# Side-chain changes in a minibinder against a DUF3168 protein

The site poses a problem of mixed chemistry: a loop of small residues runs into a helix bearing greasy, aromatic and charged side chains, and a binder has to accommodate them side by side. The target was a DUF3168 domain-containing protein from Sphingomonadaceae. All structures and outcomes here were computed rather than measured, so every effect on binding is a prediction.

Target sequence: MSAEGVLQAAVLAALRGDAVLAAGLNGVFEGPAVKASTPYAELGDLLSVDWGTKTHAGREVRVGVTLRDAAATAVRVRWLAEVAGAAIERCPRDLDGWRVASVALVRMRVLRGPPGQWSAVVEYRVRMMAA

Starting minibinder, 78 residues: SKKEEIKKIKKLAEKTFKEVFGKKPKDVEVDIQNNIAYIAIEGEGSPPKKEEAKEKFKERYKKEYSESIKDFKFLFLN

Predicted complex (target, then binder):
């Protein structure tokens, strides 16, 4: 099982299983949602690079979540982004065949879309070792 | 009205957080969705001070205004 695969499953489960996000979001989707009611979250494709040694397999994986909202301000989408980030940070560290060595926030950005539409991008860098 | 309630909440939050933090927040932004007020506070305060300010704000809101808002969600920005 790939590091990306086990991590994607864990992040998706953490986002969908968080009680606050479940109450605040109309869905958590893999990739772009086609017809979703705001607010909702999209988990992007996980991209990785080598982070291992010659004797020990390791991966560095970028995890991106985009929250989308329709509101007069970005306050709700910012709040949801903070909750989503916390949920990602609470993911289990032991994942089938892999151990999460570190979870680091890379960025949290709010983007204005068309009038009354907002997105918040949350990106994490996750470093994993074969276990 | 929703606009008037937002203005009242913003003013109360500015006052309360100034008193507890000792310094006026750089910005306060408020939105109301389904009778939940989402309040973003841009300013510096310790975690105990943030908790103190949130509780004092909720107490004051209940005493001074209508109880149409059923919950408050706070976001702190630096």
């Amino acid at each position: 099982m790939s590091a990306e695969g086990v991590l994607q499953a864990a992040v998706l489960a953490a986002l969908r299983g968080d009680a606050v996000l479940a109450a605040g979001l109309n869905g958590v989707f893999e990739g772009p949602a086609v017809k979703a009611s705001t607010p909702y979250a999209e988990l992007g494709d996980l991209l990785s690079v080598d982070w291992g040694t010659k004797t020990h397999a390791g991966r560095e994986v970028r995890v991106g979540v985009t929250l989308r909202d329709a509101a007069a301000t970005a306050v709700r989408v910012r709040w949801l982004a903070e909750v989503a980030g916390a949920a990602i940070e609470r993911c289990p560290r032991d994942l089938d065949g892999w151990r999460v060595a570190s979870v680091a926030l890379v960025r949290m950005r709010v983007l204005r879309g068309p009038p009354g539409q907002w997105s918040a991008v949350v990106e994490y860098r996750v470093r994993m070792m074969a276990a | 009205s929703k606009k008037e309630e937002i203005k009242k909440i913003k003013k109360l939050a500015e006052k309360t957080f100034k008193e507890v933090f000792g310094k006026k927040p750089k910005d306060v932004e408020v939105d109301i969705q389904n009778n939940i007020a989402y309040i973003a506070i841009e300013g510096e305060g310790s975690p105990p001070k943030k908790e103190e300010a949130k509780e004092k704000f909720k107490e004051r809101y209940k005493k001074e205004y209508s109880e149409s808002i059923k919950d408050f969600k706070f976001l702190f920005l630096n």

The starting design had no reliable placement on the target. Each trial made one binder substitution in the current lead, the best design up to that point, and was judged against it.

Trial 1. Gln33→His came out far ahead in the prediction and became the current lead. The binder now took up a definite position, with His33, on its first strand, resting against target Ala71 and Arg76. The flat imidazole ring may have offered these residues a better-defined surface than the flexible glutamine did.

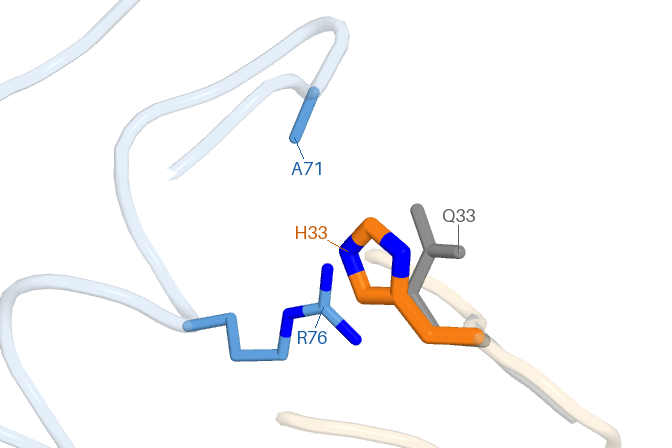
Gln33→His beside target Ala71 and Arg76, with the old side chain in gray, the new one in orange and target residues in blue. Only one of the repeated predictions is pictured each time, with dashes for its possible hydrogen bonds; only those that persist from model to model count as bonds in the text.

Trial 2. Leu75→Asp ranked far worse and was dropped. On the binder's third strand, the leucine had lain against target Arg78, Trp79 and Glu82, whereas the variant could not be placed with confidence. Aspartate probably removed useful nonpolar surface while bringing a negative charge near target Glu82.

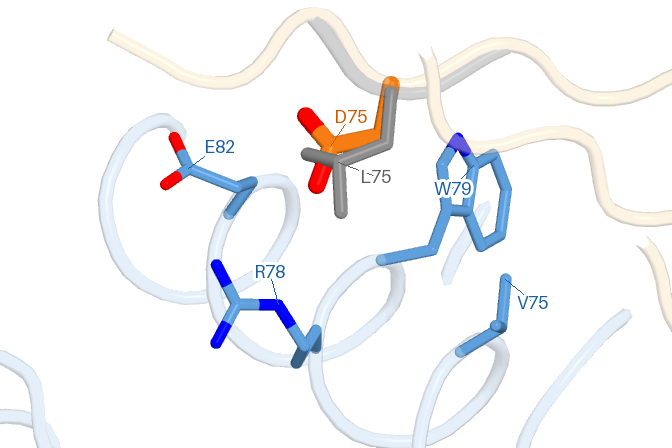
Leu75→Asp laid onto the earlier design's pose, with target Val75, Arg78, Trp79 and Glu82.

Trial 3. Phe74→Tyr left the ranking essentially unchanged and was not kept. Either ring at this third-strand position only grazed target Trp79, so the added hydroxyl seemingly had little to act on. Binder His33 lost its contact with target Ala71, at no evident cost.

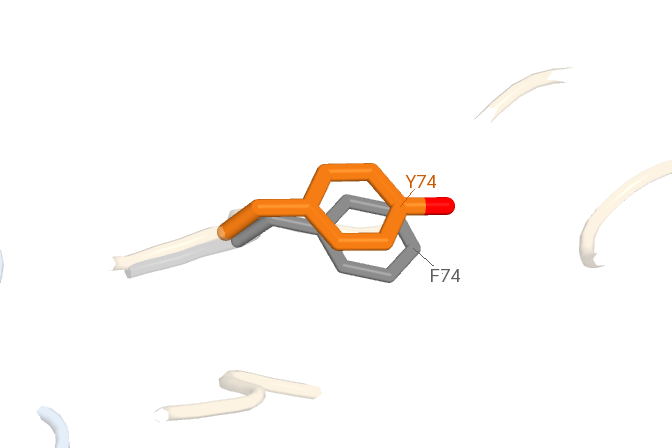
Phe74→Tyr, with no target residue close enough to be drawn.

Trial 4. Ser46→Thr finished about level with the current lead, which stayed in place. Neither side chain at this binder loop position made lasting contact with the target, which likely explains why an extra methyl group mattered so little.

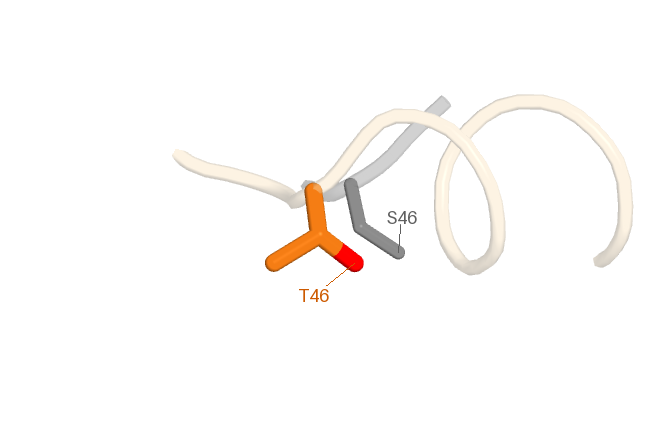
Ser46→Thr, with no target residue within drawing range.

Trial 5. Lys73→Arg gave a better predicted binder and was carried forward. Both side chains reached from the third strand to target Trp79, but arginine's flat guanidinium group may suit an indole ring better than lysine's amine. Elsewhere, binder Glu29 gained contact with target Thr73 and binder Leu75 lost contact with target Trp79, so a small shift in seating may also have contributed.

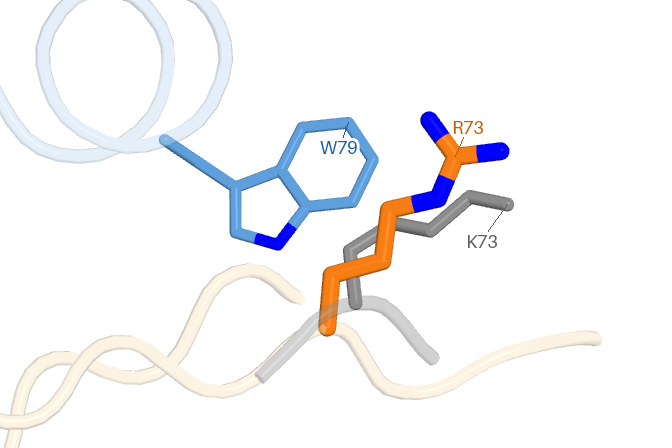
Lys73→Arg next to target Trp79.

Trial 6. Asp31→Thr fell far behind in the prediction and was discarded. The aspartate, on the first strand, had formed a hydrogen bond with target Thr73, and with threonine no dependable binding arrangement emerged. Threonine can form hydrogen bonds too, but its hydroxyl presumably could not reproduce the carboxylate's reach and accepting geometry.

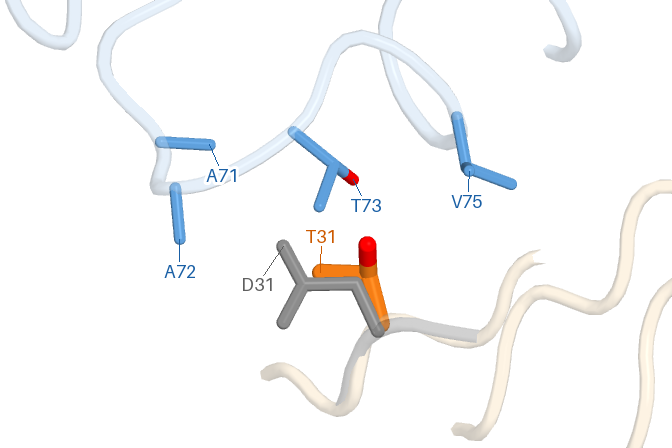
Asp31→Thr superimposed on the earlier design's pose, with target Ala71, Ala72, Thr73 and Val75.

Trial 7. Glu29→Lys was far inferior by the score, so the current lead stood. The first-strand glutamate had rested on target Thr73 and Val75, while the lysine variant's position was uncertain. A positive charge may be unwelcome near this arginine-rich helix, although Glu29 had shown no salt bridge to it.

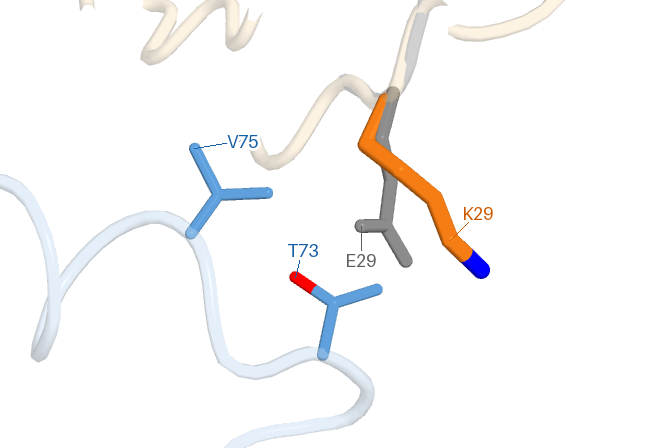
Glu29→Lys overlaid on the earlier design's pose, with target Thr73 and Val75.

Trial 8. With Leu75→Val the modelled interface improved, and the variant became the current lead. Leucine had been touching target Arg78 and Glu82; valine kept Arg78 and exchanged Glu82 for Trp79. Binder Leu77 also came into contact with target Arg78. Valine is compact, nonpolar and well suited to strands, and it may have let this strand settle more snugly against the helix.

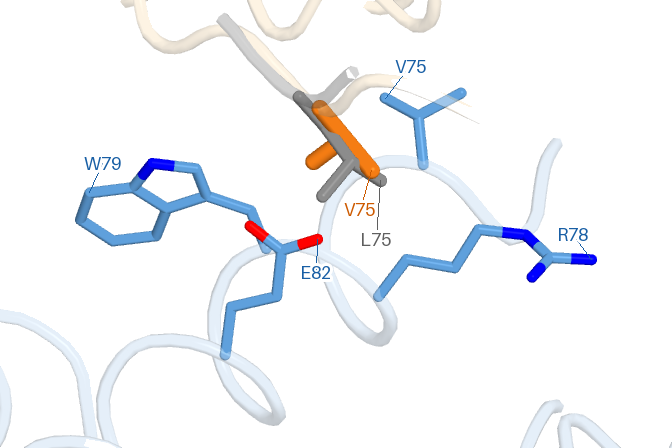
Binder Leu75→Val among target Val75, Arg78, Trp79 and Glu82.

Trial 9. Glu29→Phe made a poorer predicted binder and was set aside. Where glutamate had leaned on target Thr73 and Val75, phenylalanine merely brushed the valine. A more hydrophobic side chain thus brought no better packing, perhaps because the rigid ring could not follow the glutamate's path.

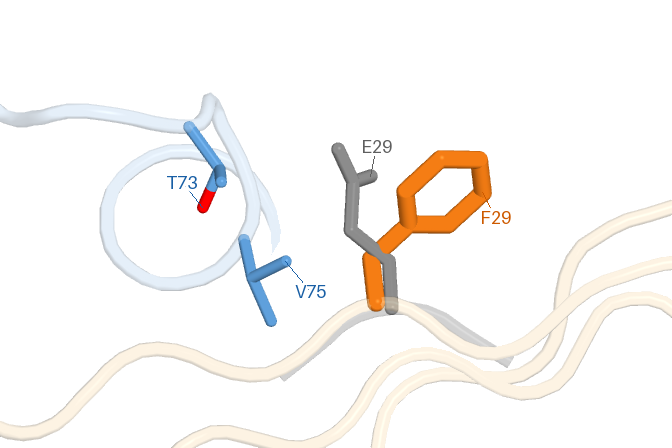
Glu29→Phe near target Thr73 and Val75.

Trial 10. Arg73→Phe ranked far worse, and arginine was retained. It had lain against target Trp79, but the phenylalanine variant found no convincing position on the target. Since lysine and arginine both made this contact, the tryptophan appeared to favor a long, positively charged partner over another ring, as would be expected of a cation–π interaction.

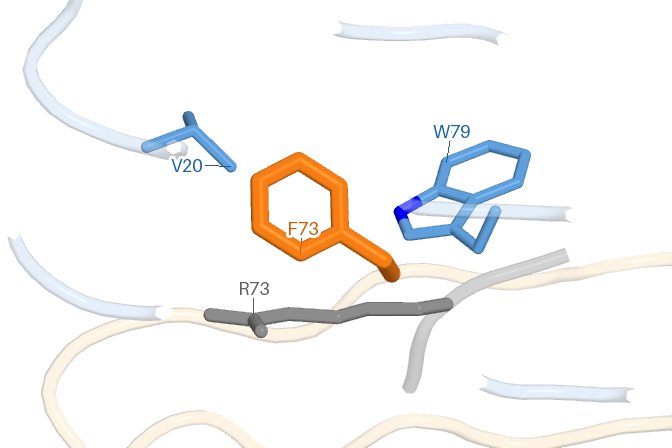
Arg73→Phe with target Val20 and Trp79.

Trial 11. With Ala40→Val the modelled interface deteriorated, and the substitution was not adopted. The second-strand alanine had sat against target Val75. Valine kept that contact and added target Arg78, but binder Glu29 parted from target Thr73. The extra bulk may have disturbed the neighboring fit by more than the new contact was worth.

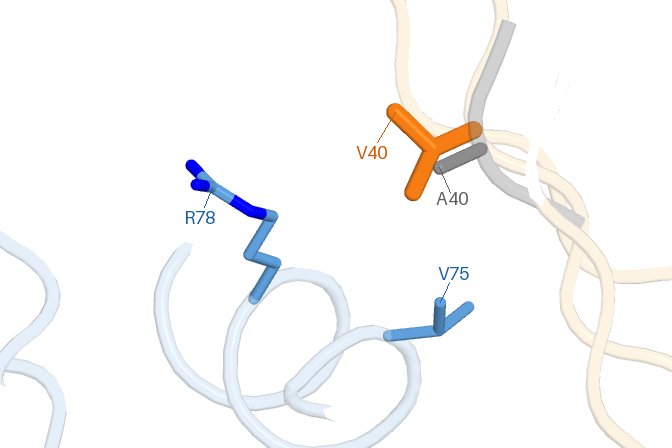
Ala40→Val beside target Val75 and Arg78.

Trial 12. His33→Asp came out behind in the prediction, so histidine stayed. Aspartate remained against target Arg76 and formed a salt bridge with it, but lacked histidine's contact with target Ala71. Binder Glu29 also lost touch with target Val75. Taken with the starting glutamine, this suggested that the ring's fit counted for more here than polarity or a complementary charge.

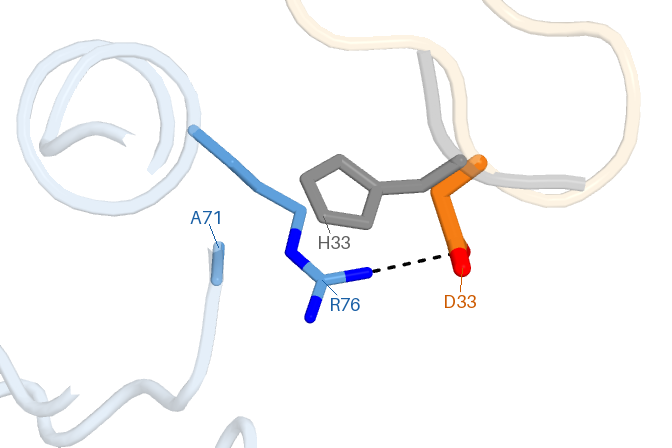
His33→Asp with target Ala71 and Arg76.

Trial 13. Asp31→Gln produced a far poorer predicted binder and was dropped. In the current lead, aspartate nestled against target Thr73 and hydrogen-bonded to both its backbone and its side chain. The glutamine variant had no trustworthy placement. As threonine had fared similarly, the target loop seemed to require a short carboxylate, with a neutral polar group being insufficient.

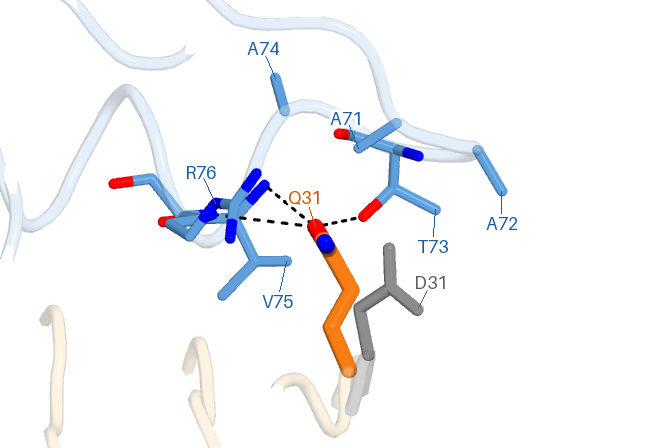
Asp31→Gln alongside the target stretch from Ala71 to Arg76.

Trial 14. Glu29→Gln ranked about the same and did not replace the current lead. Glutamine only skimmed target Thr73 and Val75, which glutamate had contacted more fully. The tolerance of a similarly shaped neutral residue implied that negative charge was not essential at this position.

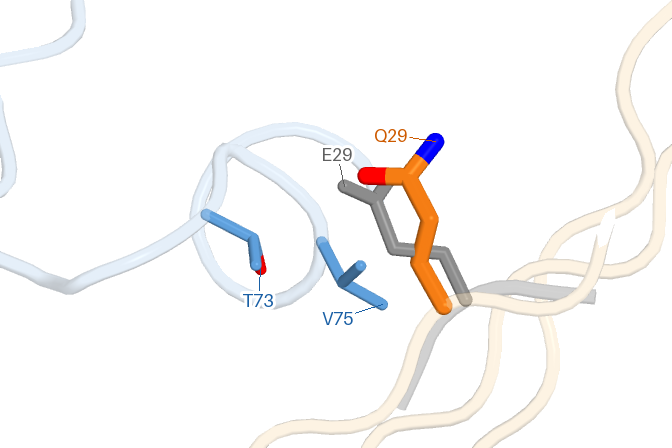
Glu29→Gln next to target Thr73 and Val75.

Trial 15. Ala40→Trp proved far inferior by the score and was discarded. Alanine's methyl group had met target Val75 directly, and with tryptophan the binder could no longer be placed reliably. The penalty grew with size from valine to tryptophan, pointing to a tight space at this position.

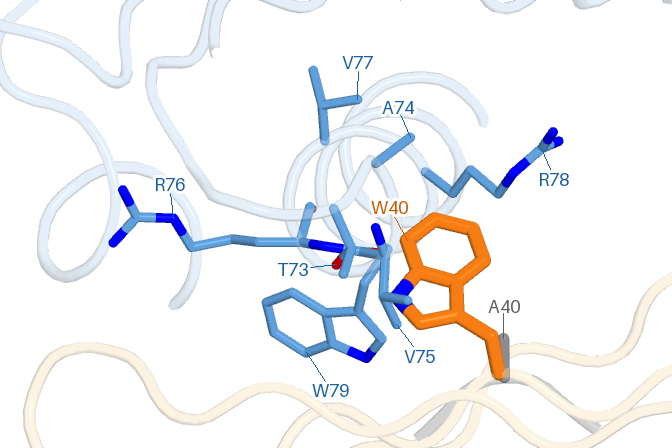
Ala40→Trp laid onto the earlier design's pose, with the target stretch from Thr73 to Trp79.

Trial 16. Glu29→Arg ranked worse, leaving the current lead unchanged. Glutamate's contacts with target Thr73 and Val75 dwindled to a glancing touch on the valine. This agreed with lysine in suggesting that positive charge was disfavored, though the contacts did not explain why lysine cost more.

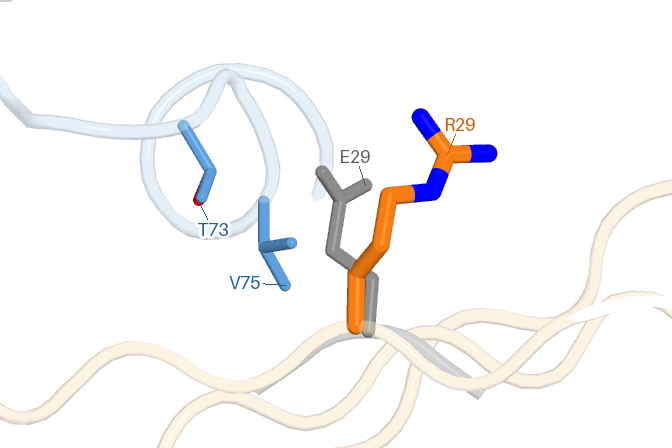
Glu29→Arg beside target Thr73 and Val75.

The best design overall was the one from trial 8, carrying Gln33→His + Lys73→Arg + Leu75→Val. It ranked far better than the start, and its interface was predicted with confidence.

Final sequence: SKKEEIKKIKKLAEKTFKEVFGKKPKDVEVDIHNNIAYIAIEGEGSPPKKEEAKEKFKERYKKEYSESIKDFRFVFLN

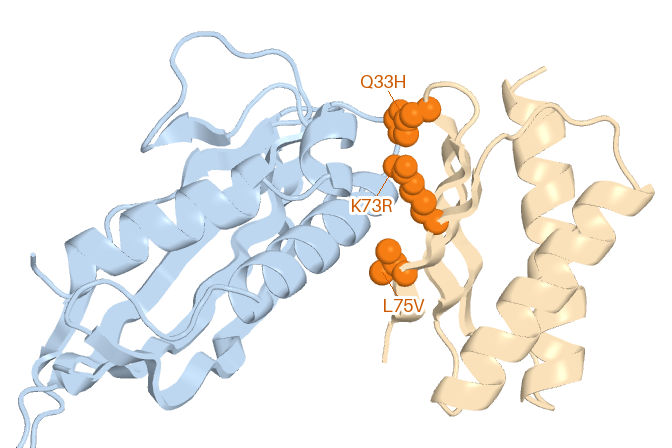
The whole final complex, with the target in pale blue, the binder in pale orange and the side chains that differ from the start as orange spheres.

Against this target, the predictions favored three binder strands laid across the loop at target Ala71 to Thr73 and the helix that follows. On the first strand, they favored Asp31 for its hydrogen bonds to target Thr73, and the His33 ring against target Ala71 and Arg76. Binder position 29, beside target Thr73 and Val75, did best with a medium-length polar side chain, either glutamate or glutamine.

On the second strand, a small Ala40 suited the close approach to target Val75. Binder Tyr38 spanned target Val75, Arg76 and Trp79, although it was never varied. On the third strand, the preference was for a long cation at position 73, ideally arginine, against target Trp79, and a compact nonpolar valine at position 75 against target Arg78 and Trp79. Binder Leu77, also untested, added contact with target Arg78.

Conservative substitutions at binder positions 46 and 74, which had little or no target contact, gained nothing. The choices to avoid, according to the predictions, were a cation or phenylalanine at binder position 29, loss of the aspartate at 31, glutamine or aspartate at 33, extra bulk at 40, phenylalanine at 73 and aspartate at 75.